Q: What surface of the target, prefoldin subunit 6 from Wallemia, does this nanobody cover?

The target sequence is: MDTEYQQLTQNLDNLVEVRQKLQVQFNENNQVKDEFNKLTPNNTIYKLVGPALVEQDQHESKLNVEKRLDFIKSEIDRTESEIESGQKTIQSIQQSISQQTQQESTE

The starting binder is: QLQLVESGGGLVQAGGSLRLSCTASGSANNMGWFRQGPGKEREFVAYIFIRLGDIYYADSVKGRFTISRDNAKNTLYLQMNSLKSEDTAVYYCAAVAGRRGSPQVWGKGTRVTVSS

The two are predicted to dock like this:
């Protein structure tokens, strides 16, 4: 019984780990967005491409970071939904096991 | 509002095989099978967490039953091999939709009878 619980909850643990990694990525990109919003028109953004730094357009860079944040947020929302759904399924499985044990031990 | 329709149940001899299908009216985050035998409580059989692809089986069916899915058809399958009389039950499909707050829903069930 305990071993089956551990196996059944492993998927939820994996999803929680995915959600945590996505949150870290979101926070990192949100910091980039905040730094981009502090730039003046004379400031320059560089992107590392292999060993070289390549100058980037400020407006396009801000749009790309916003697009990336939107994607990460949608992935977080989906992962949280999957965690919630999995918790409901595991509760249903737990209820089935508990009822079977109670039935076997009565009278 | 997610709806599930099971099919494929029937009468089969012990040692035989049967494939159950469950078609969902929409997308689900996870889907699986439960069963209720005569005079017993509903019990877990198999489940899949669709995006990551993780699959779990009850110990009583491991090695004999295989869960699979056709994503294009929103259809879940349960291939049941080496059937035993103890596998006689009404088999229910279960699923949870992807929208937050969605409840776990059940189909009406499909009967499987394994004769000796």

A: It lies across two helical stretches. One presents target Gln7, Leu8, Asn11 and Leu15. The other runs from a charged patch around Arg78 and Glu82, past Ser85 and Thr89, to Ile93 and beyond. All structures and outcomes here come from computation rather than measurement. Numbering is sequential along each chain, not an antibody scheme, and each variant is compared with the parent sequence, meaning the best design so far.

Q: Could Arg51Pro cost the binder some of its grip on the target?

A: Yes, the predicted grip loosens. Binder Arg51 forms a salt bridge with target Glu82 and lies against target Arg78, despite their like charges. With proline, the complex cannot be modelled reliably. Proline removes the charge and restricts the backbone, and either could matter.

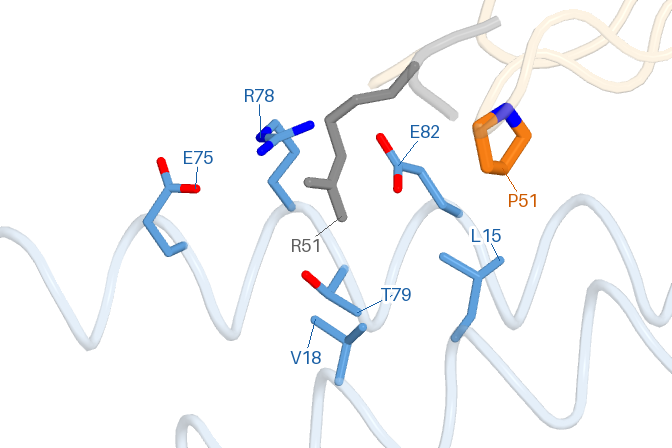
Arg51Pro, with the old side chain gray, the new one orange and target residues, including Arg78 and Glu82, blue. In every panel, a dashed line is a polar contact in that particular model; a bond that most other predictions lack is treated as absent in the text.

Q: Does binding get worse or better with Arg51Lys and Arg99Lys together?

A: Worse, the prediction says. Binder Arg99 only grazes target Ser81, whereas Arg51 has its salt bridge. Both lysines keep the positive charge, yet no dependable binding arrangement emerges, which suggests that arginine's reach or shape matters at one position or both.

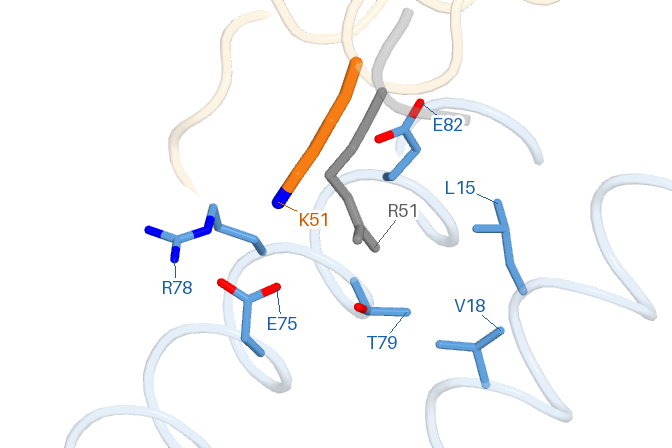
Arg51Lys beside target Glu75, Arg78 and Glu82.

Q: If the Tyr47Arg variant were made, would it lose grip?

A: Yes, its grip would be expected to loosen. Binder Tyr47 rests against target Thr89 and hydrogen-bonds to it. The variant's placement is uncertain, but a flexible, charged chain is plausibly a poor replacement for the ring.

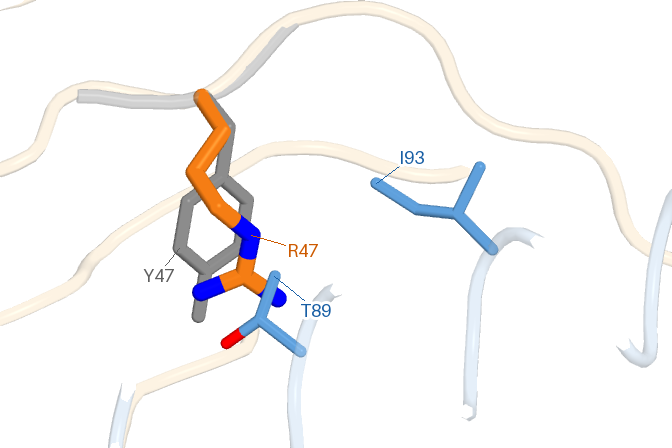
Tyr47Arg laid onto the parent's pose, near target Thr89 and Ile93.

Q: Do Gly101Asp and Gln104Glu leave the target bound more firmly than the parent sequence does?

A: No, less firmly, as modelled. The backbone of binder Gly101 hydrogen-bonds to target Glu84, and binder Gln104 to target Thr89 and Ser92. The new contacts cannot be assigned. Added negative charge near Glu84 may be unwelcome, although the two substitutions cannot be judged separately.

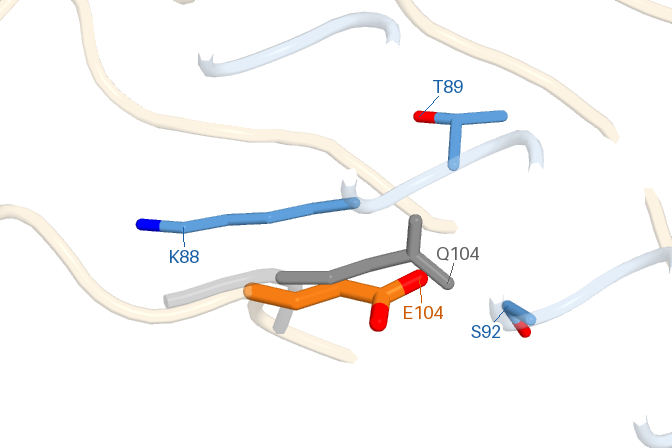
Gln104Glu superimposed on the parent's pose, with target Lys88, Thr89 and Ser92.

Q: What is the outlook for complex formation with Arg51Lys and Ala97Val?

A: It is predicted to be disfavoured. Binder Ala97 only brushes target Ser85, and the variant has no convincing fit. Lysine again replaces the arginine that pairs with target Glu82, making it a suspect, but valine's extra bulk may contribute.

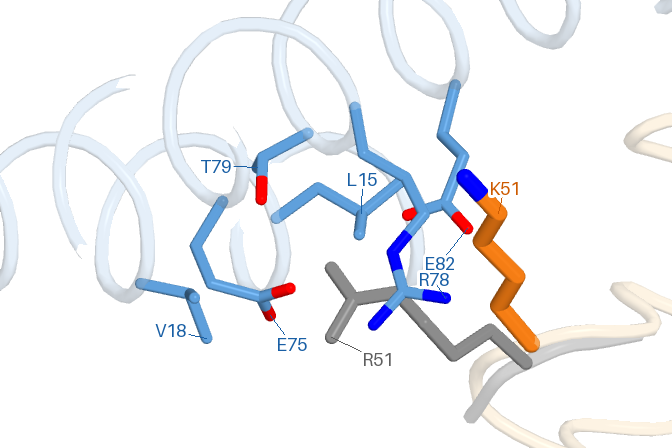
Arg51Lys laid onto the parent's pose, near target Arg78 and Glu82.

Q: Could Asn29His cost the binder some grip?

A: Yes, the computed grip loosens. Binder Asn29 hydrogen-bonds to target Ser81, including its backbone, and to Ser85, while touching Glu82. Histidine leaves the docking unresolved. Its larger ring probably cannot reproduce the small amide's bonding geometry.

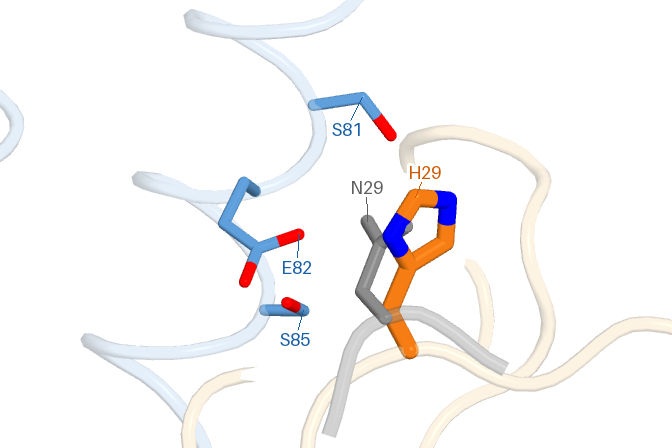
Asn29His with target Ser81, Glu82 and Ser85.

Q: Is binding worse or better with Pro103Leu?

A: Most likely worse, by the prediction. Binder Pro103 has only marginal contact with target Lys88, and the variant yields no trustworthy complex, so contacts do not explain the result. Proline may help shape the loop.

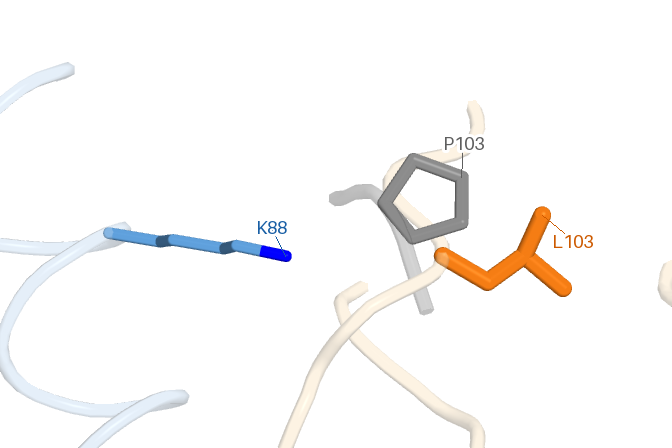
Pro103Leu beside target Lys88.

Q: Would a variant with Asn30Asp and Gly98Ser lose grip?

A: No, its predicted grip tightens, and it becomes the parent sequence. Binder Asn30 hydrogen-bonds to target Thr89 and the backbone of Ser85, while Asp30 bonds to both side chains and leans on Thr89. Binder Ser98 keeps glycine's backbone bond to target Ser81. Some contacts elsewhere disappear, including the bond from binder Gln104 to Thr89, and neither substitution can take sole credit.

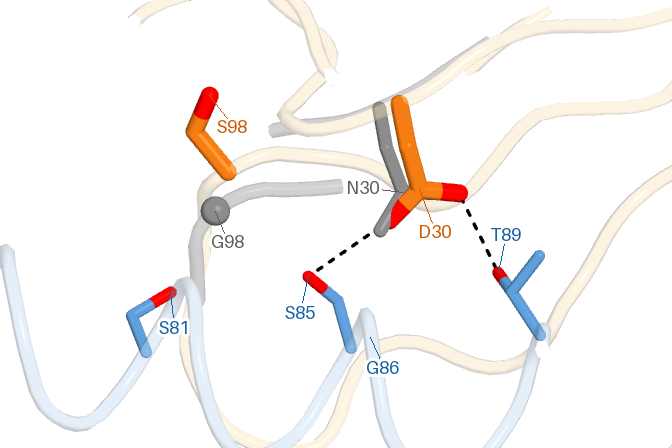
Asn30Asp and Gly98Ser with target Ser81, Ser85 and Thr89.

Q: Does Asp30Val leave the target more firmly bound?

A: Yes, more firmly in the model, and valine is carried forward. Aspartate's hydrogen bonds give way to nonpolar contact with target Ser85 and Thr89. Binder Phe49 also reaches target Leu15, and the backbone of binder Gly101 bonds to target Lys88. A close fit seems to count for more here than hydrogen bonding, perhaps because burying a charge is costly.

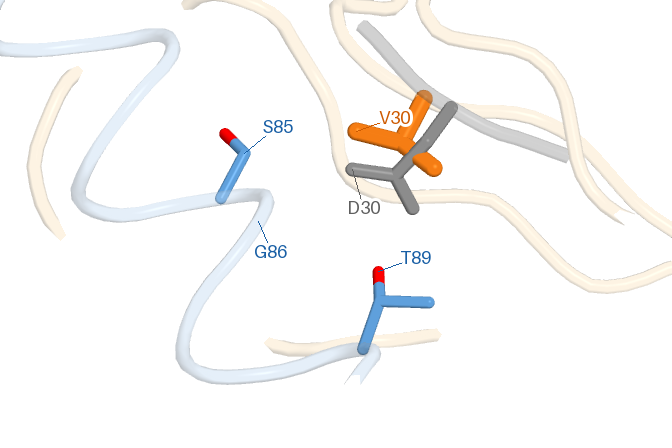
Asp30Val with target Ser85, Gly86 and Thr89.

Q: What does Tyr47Thr do to complex formation?

A: It is predicted to disfavour it. In this parent, binder Tyr47 lies against target Thr89 and Ile93, whereas threonine scarcely reaches Leu8 and Thr89. Binder Arg51 also loses a hydrogen bond to target Thr79. Threonine appears too short to fill the ring's space.

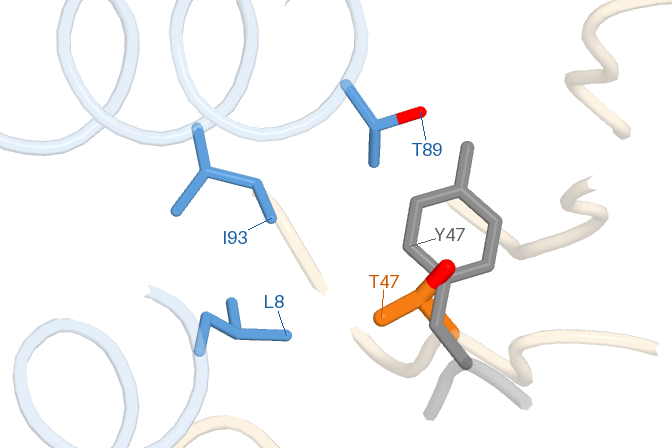
Tyr47Thr among target Leu8, Thr89 and Ile93.

Q: Could Val30Ile with Leu52Phe cost some grip?

A: No, the modelled grip tightens, and both join the parent sequence. Binder residue 30 still sits against target Ser85 and Thr89, and residue 52 against target Leu15, so either larger side chain may simply fill its site better. Binder Tyr47 trades contact with Thr89 for a hydrogen bond to target Asn11, while binder Phe34 and Glu43 gain contacts with target Ser92 and Gln100, respectively.

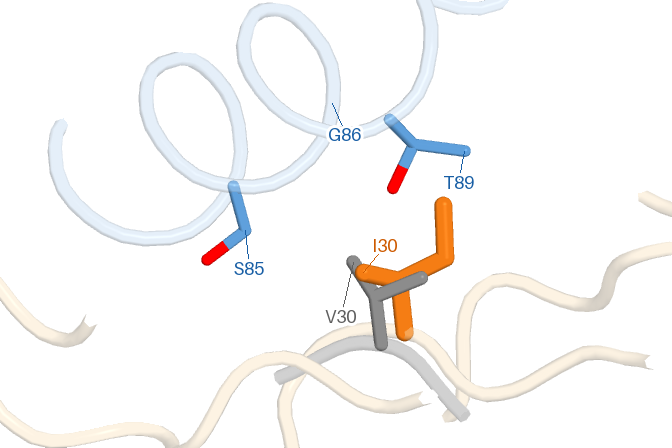
Val30Ile beside target Ser85, Gly86 and Thr89.

Q: Does binding get worse or better with Tyr47Trp?

A: Far worse, according to the prediction. Binder Tyr47 now spans both helices, touching target Leu8 and Ile93 and bonding to Asn11. Tryptophan gives no reliable structure for the complex. It lacks the hydroxyl and may be too wide, so being aromatic is apparently not enough.

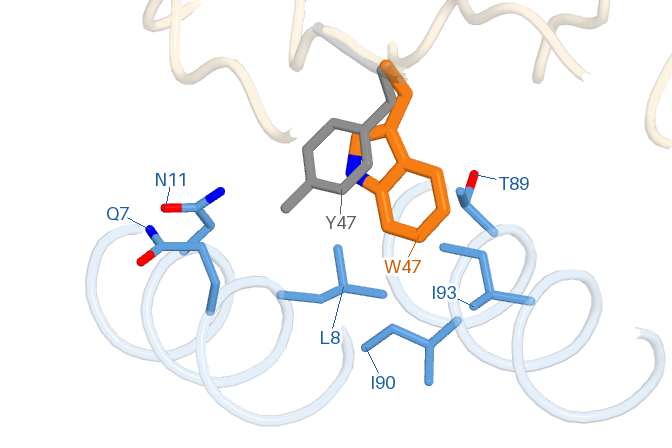
Tyr47Trp overlaid on the parent's pose, among target Leu8, Asn11, Thr89 and Ile93.

Q: If Tyr47His and Arg51Gln were combined, would the binder lose grip?

A: Yes, its grip would be expected to loosen greatly. In the parent, binder Arg51 forms salt bridges with target Glu75 and Glu82 and hydrogen-bonds to Thr79. Neutral glutamine cannot form salt bridges, and histidine has less reach than Tyr47. The variant cannot be placed with confidence, and either substitution could be responsible.

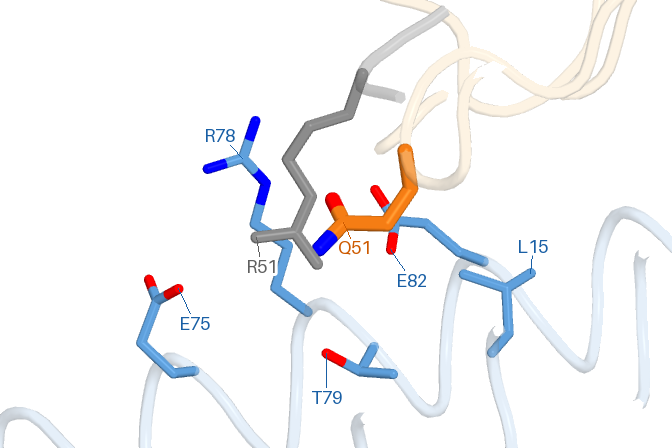
Arg51Gln laid onto the parent's pose, with target Glu75, Arg78, Thr79 and Glu82.

Q: Do Asp54Glu and Ala97Arg leave the target more firmly bound?

A: No, far less firmly, as computed. Binder Glu54 touches target Asn11 as aspartate does, and binder Arg97 merely skims target Ser81 and Ser85. Nearby aromatic residues gain packing, but binder Tyr47, Tyr56 and Gly101 lose hydrogen bonds to target Asn11, Glu4 and Lys88, respectively. One or both longer side chains may nudge the binder out of position.

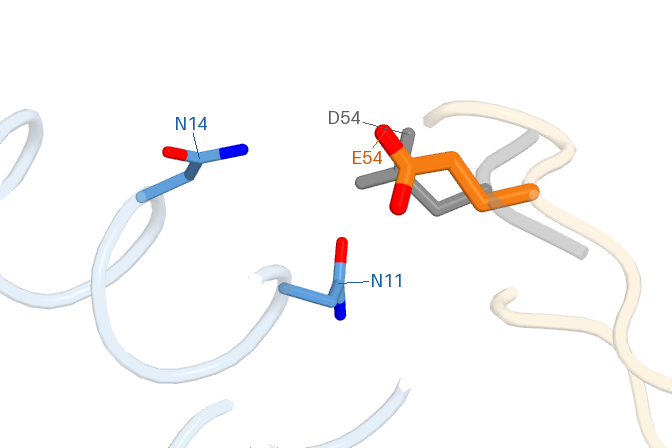
Asp54Glu near target Asn11 and Asn14.

Q: What is the forecast for complex formation with Gly101Ile and Ser102Gly?

A: It is predicted to be strongly disfavoured. Through its backbone, binder Gly101 hydrogen-bonds to target Glu84 and Lys88, and binder Ser102 likewise to Lys88. No clear binding mode remains. Backbone bonds depend on loop shape, which adding bulk at one position or flexibility at the next could disturb.

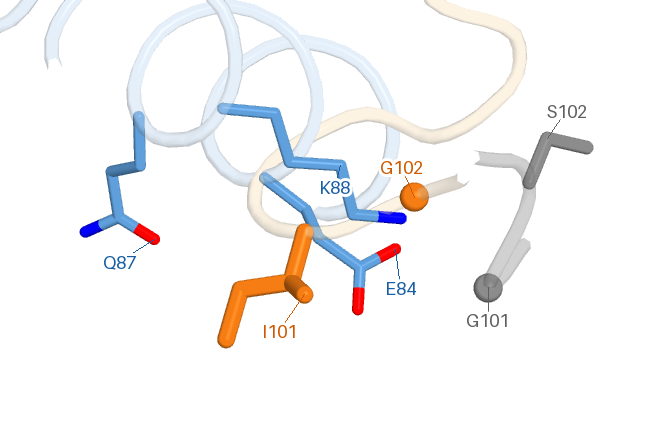
Gly101Ile and Ser102Gly overlaid on the parent's pose, with target Glu84, Gln87 and Lys88.

Q: Could Asp54Ser cost the binder some grip?

A: No, the predicted grip tightens, and serine enters the parent sequence. It still touches target Asn11, which now hydrogen-bonds to the backbone of binder Ile55. Binder Arg100 also settles against target Glu84. The smaller, neutral residue may let the backbone approach Asn11, apparently outweighing the loss of binder Tyr47's bond to Asn11 and packing against target Leu8, and of binder Tyr56's bond to target Glu4.

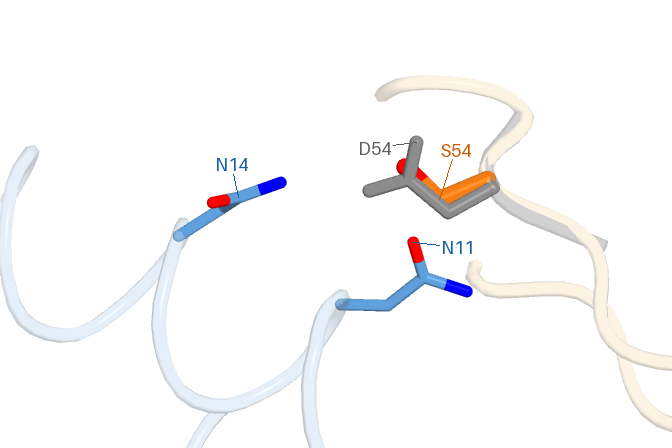
Asp54Ser near target Asn11 and Asn14.

Q: Is binding worse or better with Ile30Tyr and Tyr56Thr?

A: Much worse, in the prediction. Binder Tyr30 reaches target Glu82 and Gly86, bonding to the Glu82 backbone, but gives up isoleucine's contact with Thr89. Binder Thr56 touches target Glu4 instead of covering Gln7 and Leu8. Too much bulk at 30, too little at 56, or both could explain it.

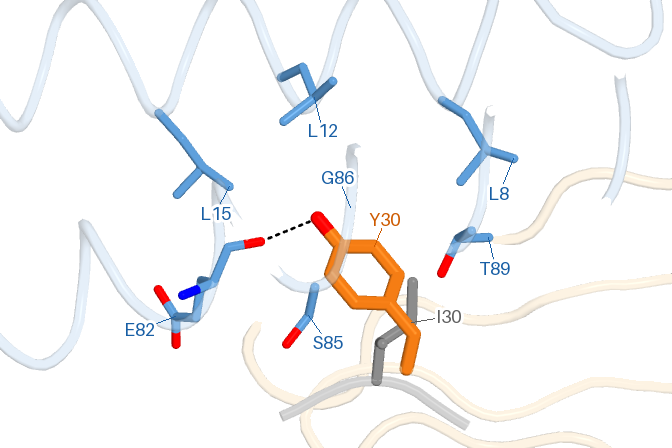
Ile30Tyr among target Glu82, Ser85, Gly86 and Thr89.

Q: Would a variant with Tyr47Asn and Tyr56Leu lose grip?

A: Yes, its modelled grip loosens sharply. Binder Tyr47 here bonds to the backbone of target Leu8 and rests on Asn11 and Ile93, while asparagine hardly meets Leu8. Binder Leu56 keeps the contacts with target Gln7 and Leu8, but binder Ser54 and Ile55 lose theirs with Asn11. This points toward position 47 without isolating it.

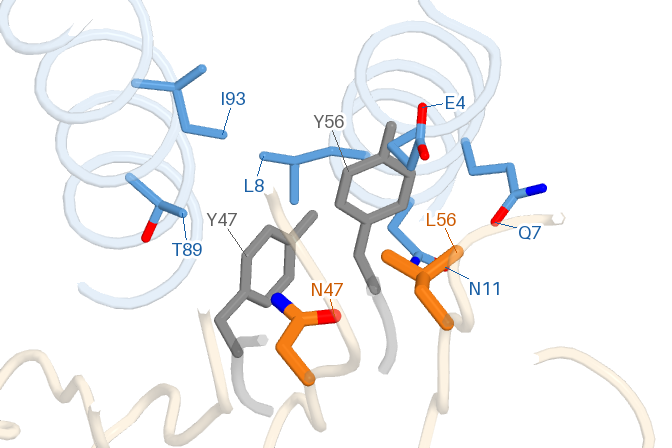
Tyr47Asn and Tyr56Leu with target Gln7, Leu8, Asn11 and Ile93.

Q: Which design ranks highest overall?

A: The one carrying Asn30Ile, Leu52Phe, Asp54Ser and Gly98Ser. It is predicted to bind far better than the start, with a confidently modelled interface.

Its sequence is: QLQLVESGGGLVQAGGSLRLSCTASGSANIMGWFRQGPGKEREFVAYIFIRFGSIYYADSVKGRFTISRDNAKNTLYLQMNSLKSEDTAVYYCAAVASRRGSPQVWGKGTRVTVSS

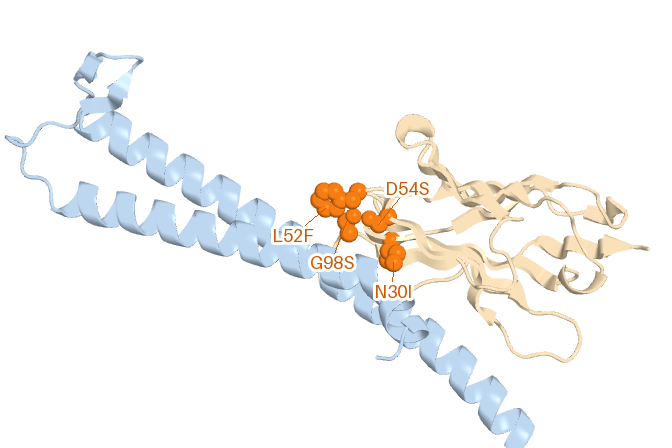
The whole final complex, with the target pale blue, the binder pale orange and the side chains that differ from the start as orange spheres.

Q: What does this target want from a binder?

A: The predictions favour a branched, nonpolar side chain at binder position 30, against target Ser85 and Thr89, and a small, neutral serine at 54, beside target Asn11. They favour tyrosine at 47, between the helices, where arginine, threonine and tryptophan each do worse. Binder Phe49, Phe52 and Tyr56 cover the stretch from target Gln7 to Leu15, although Phe52, like Ser98, is supported only as part of a pair.

Along the other helix, the favoured design keeps binder Asn29 for target Ser81 and Ser85, binder Arg51 for target Glu75 and Glu82, and binder Arg100 for target Glu80 and Glu84. The predictions argue against replacing Asn29 or Arg51, or altering the loop from Gly101 to Gln104. They also caution against a large ring at 30 and longer side chains at 54 or 97, though much of this evidence comes from paired substitutions.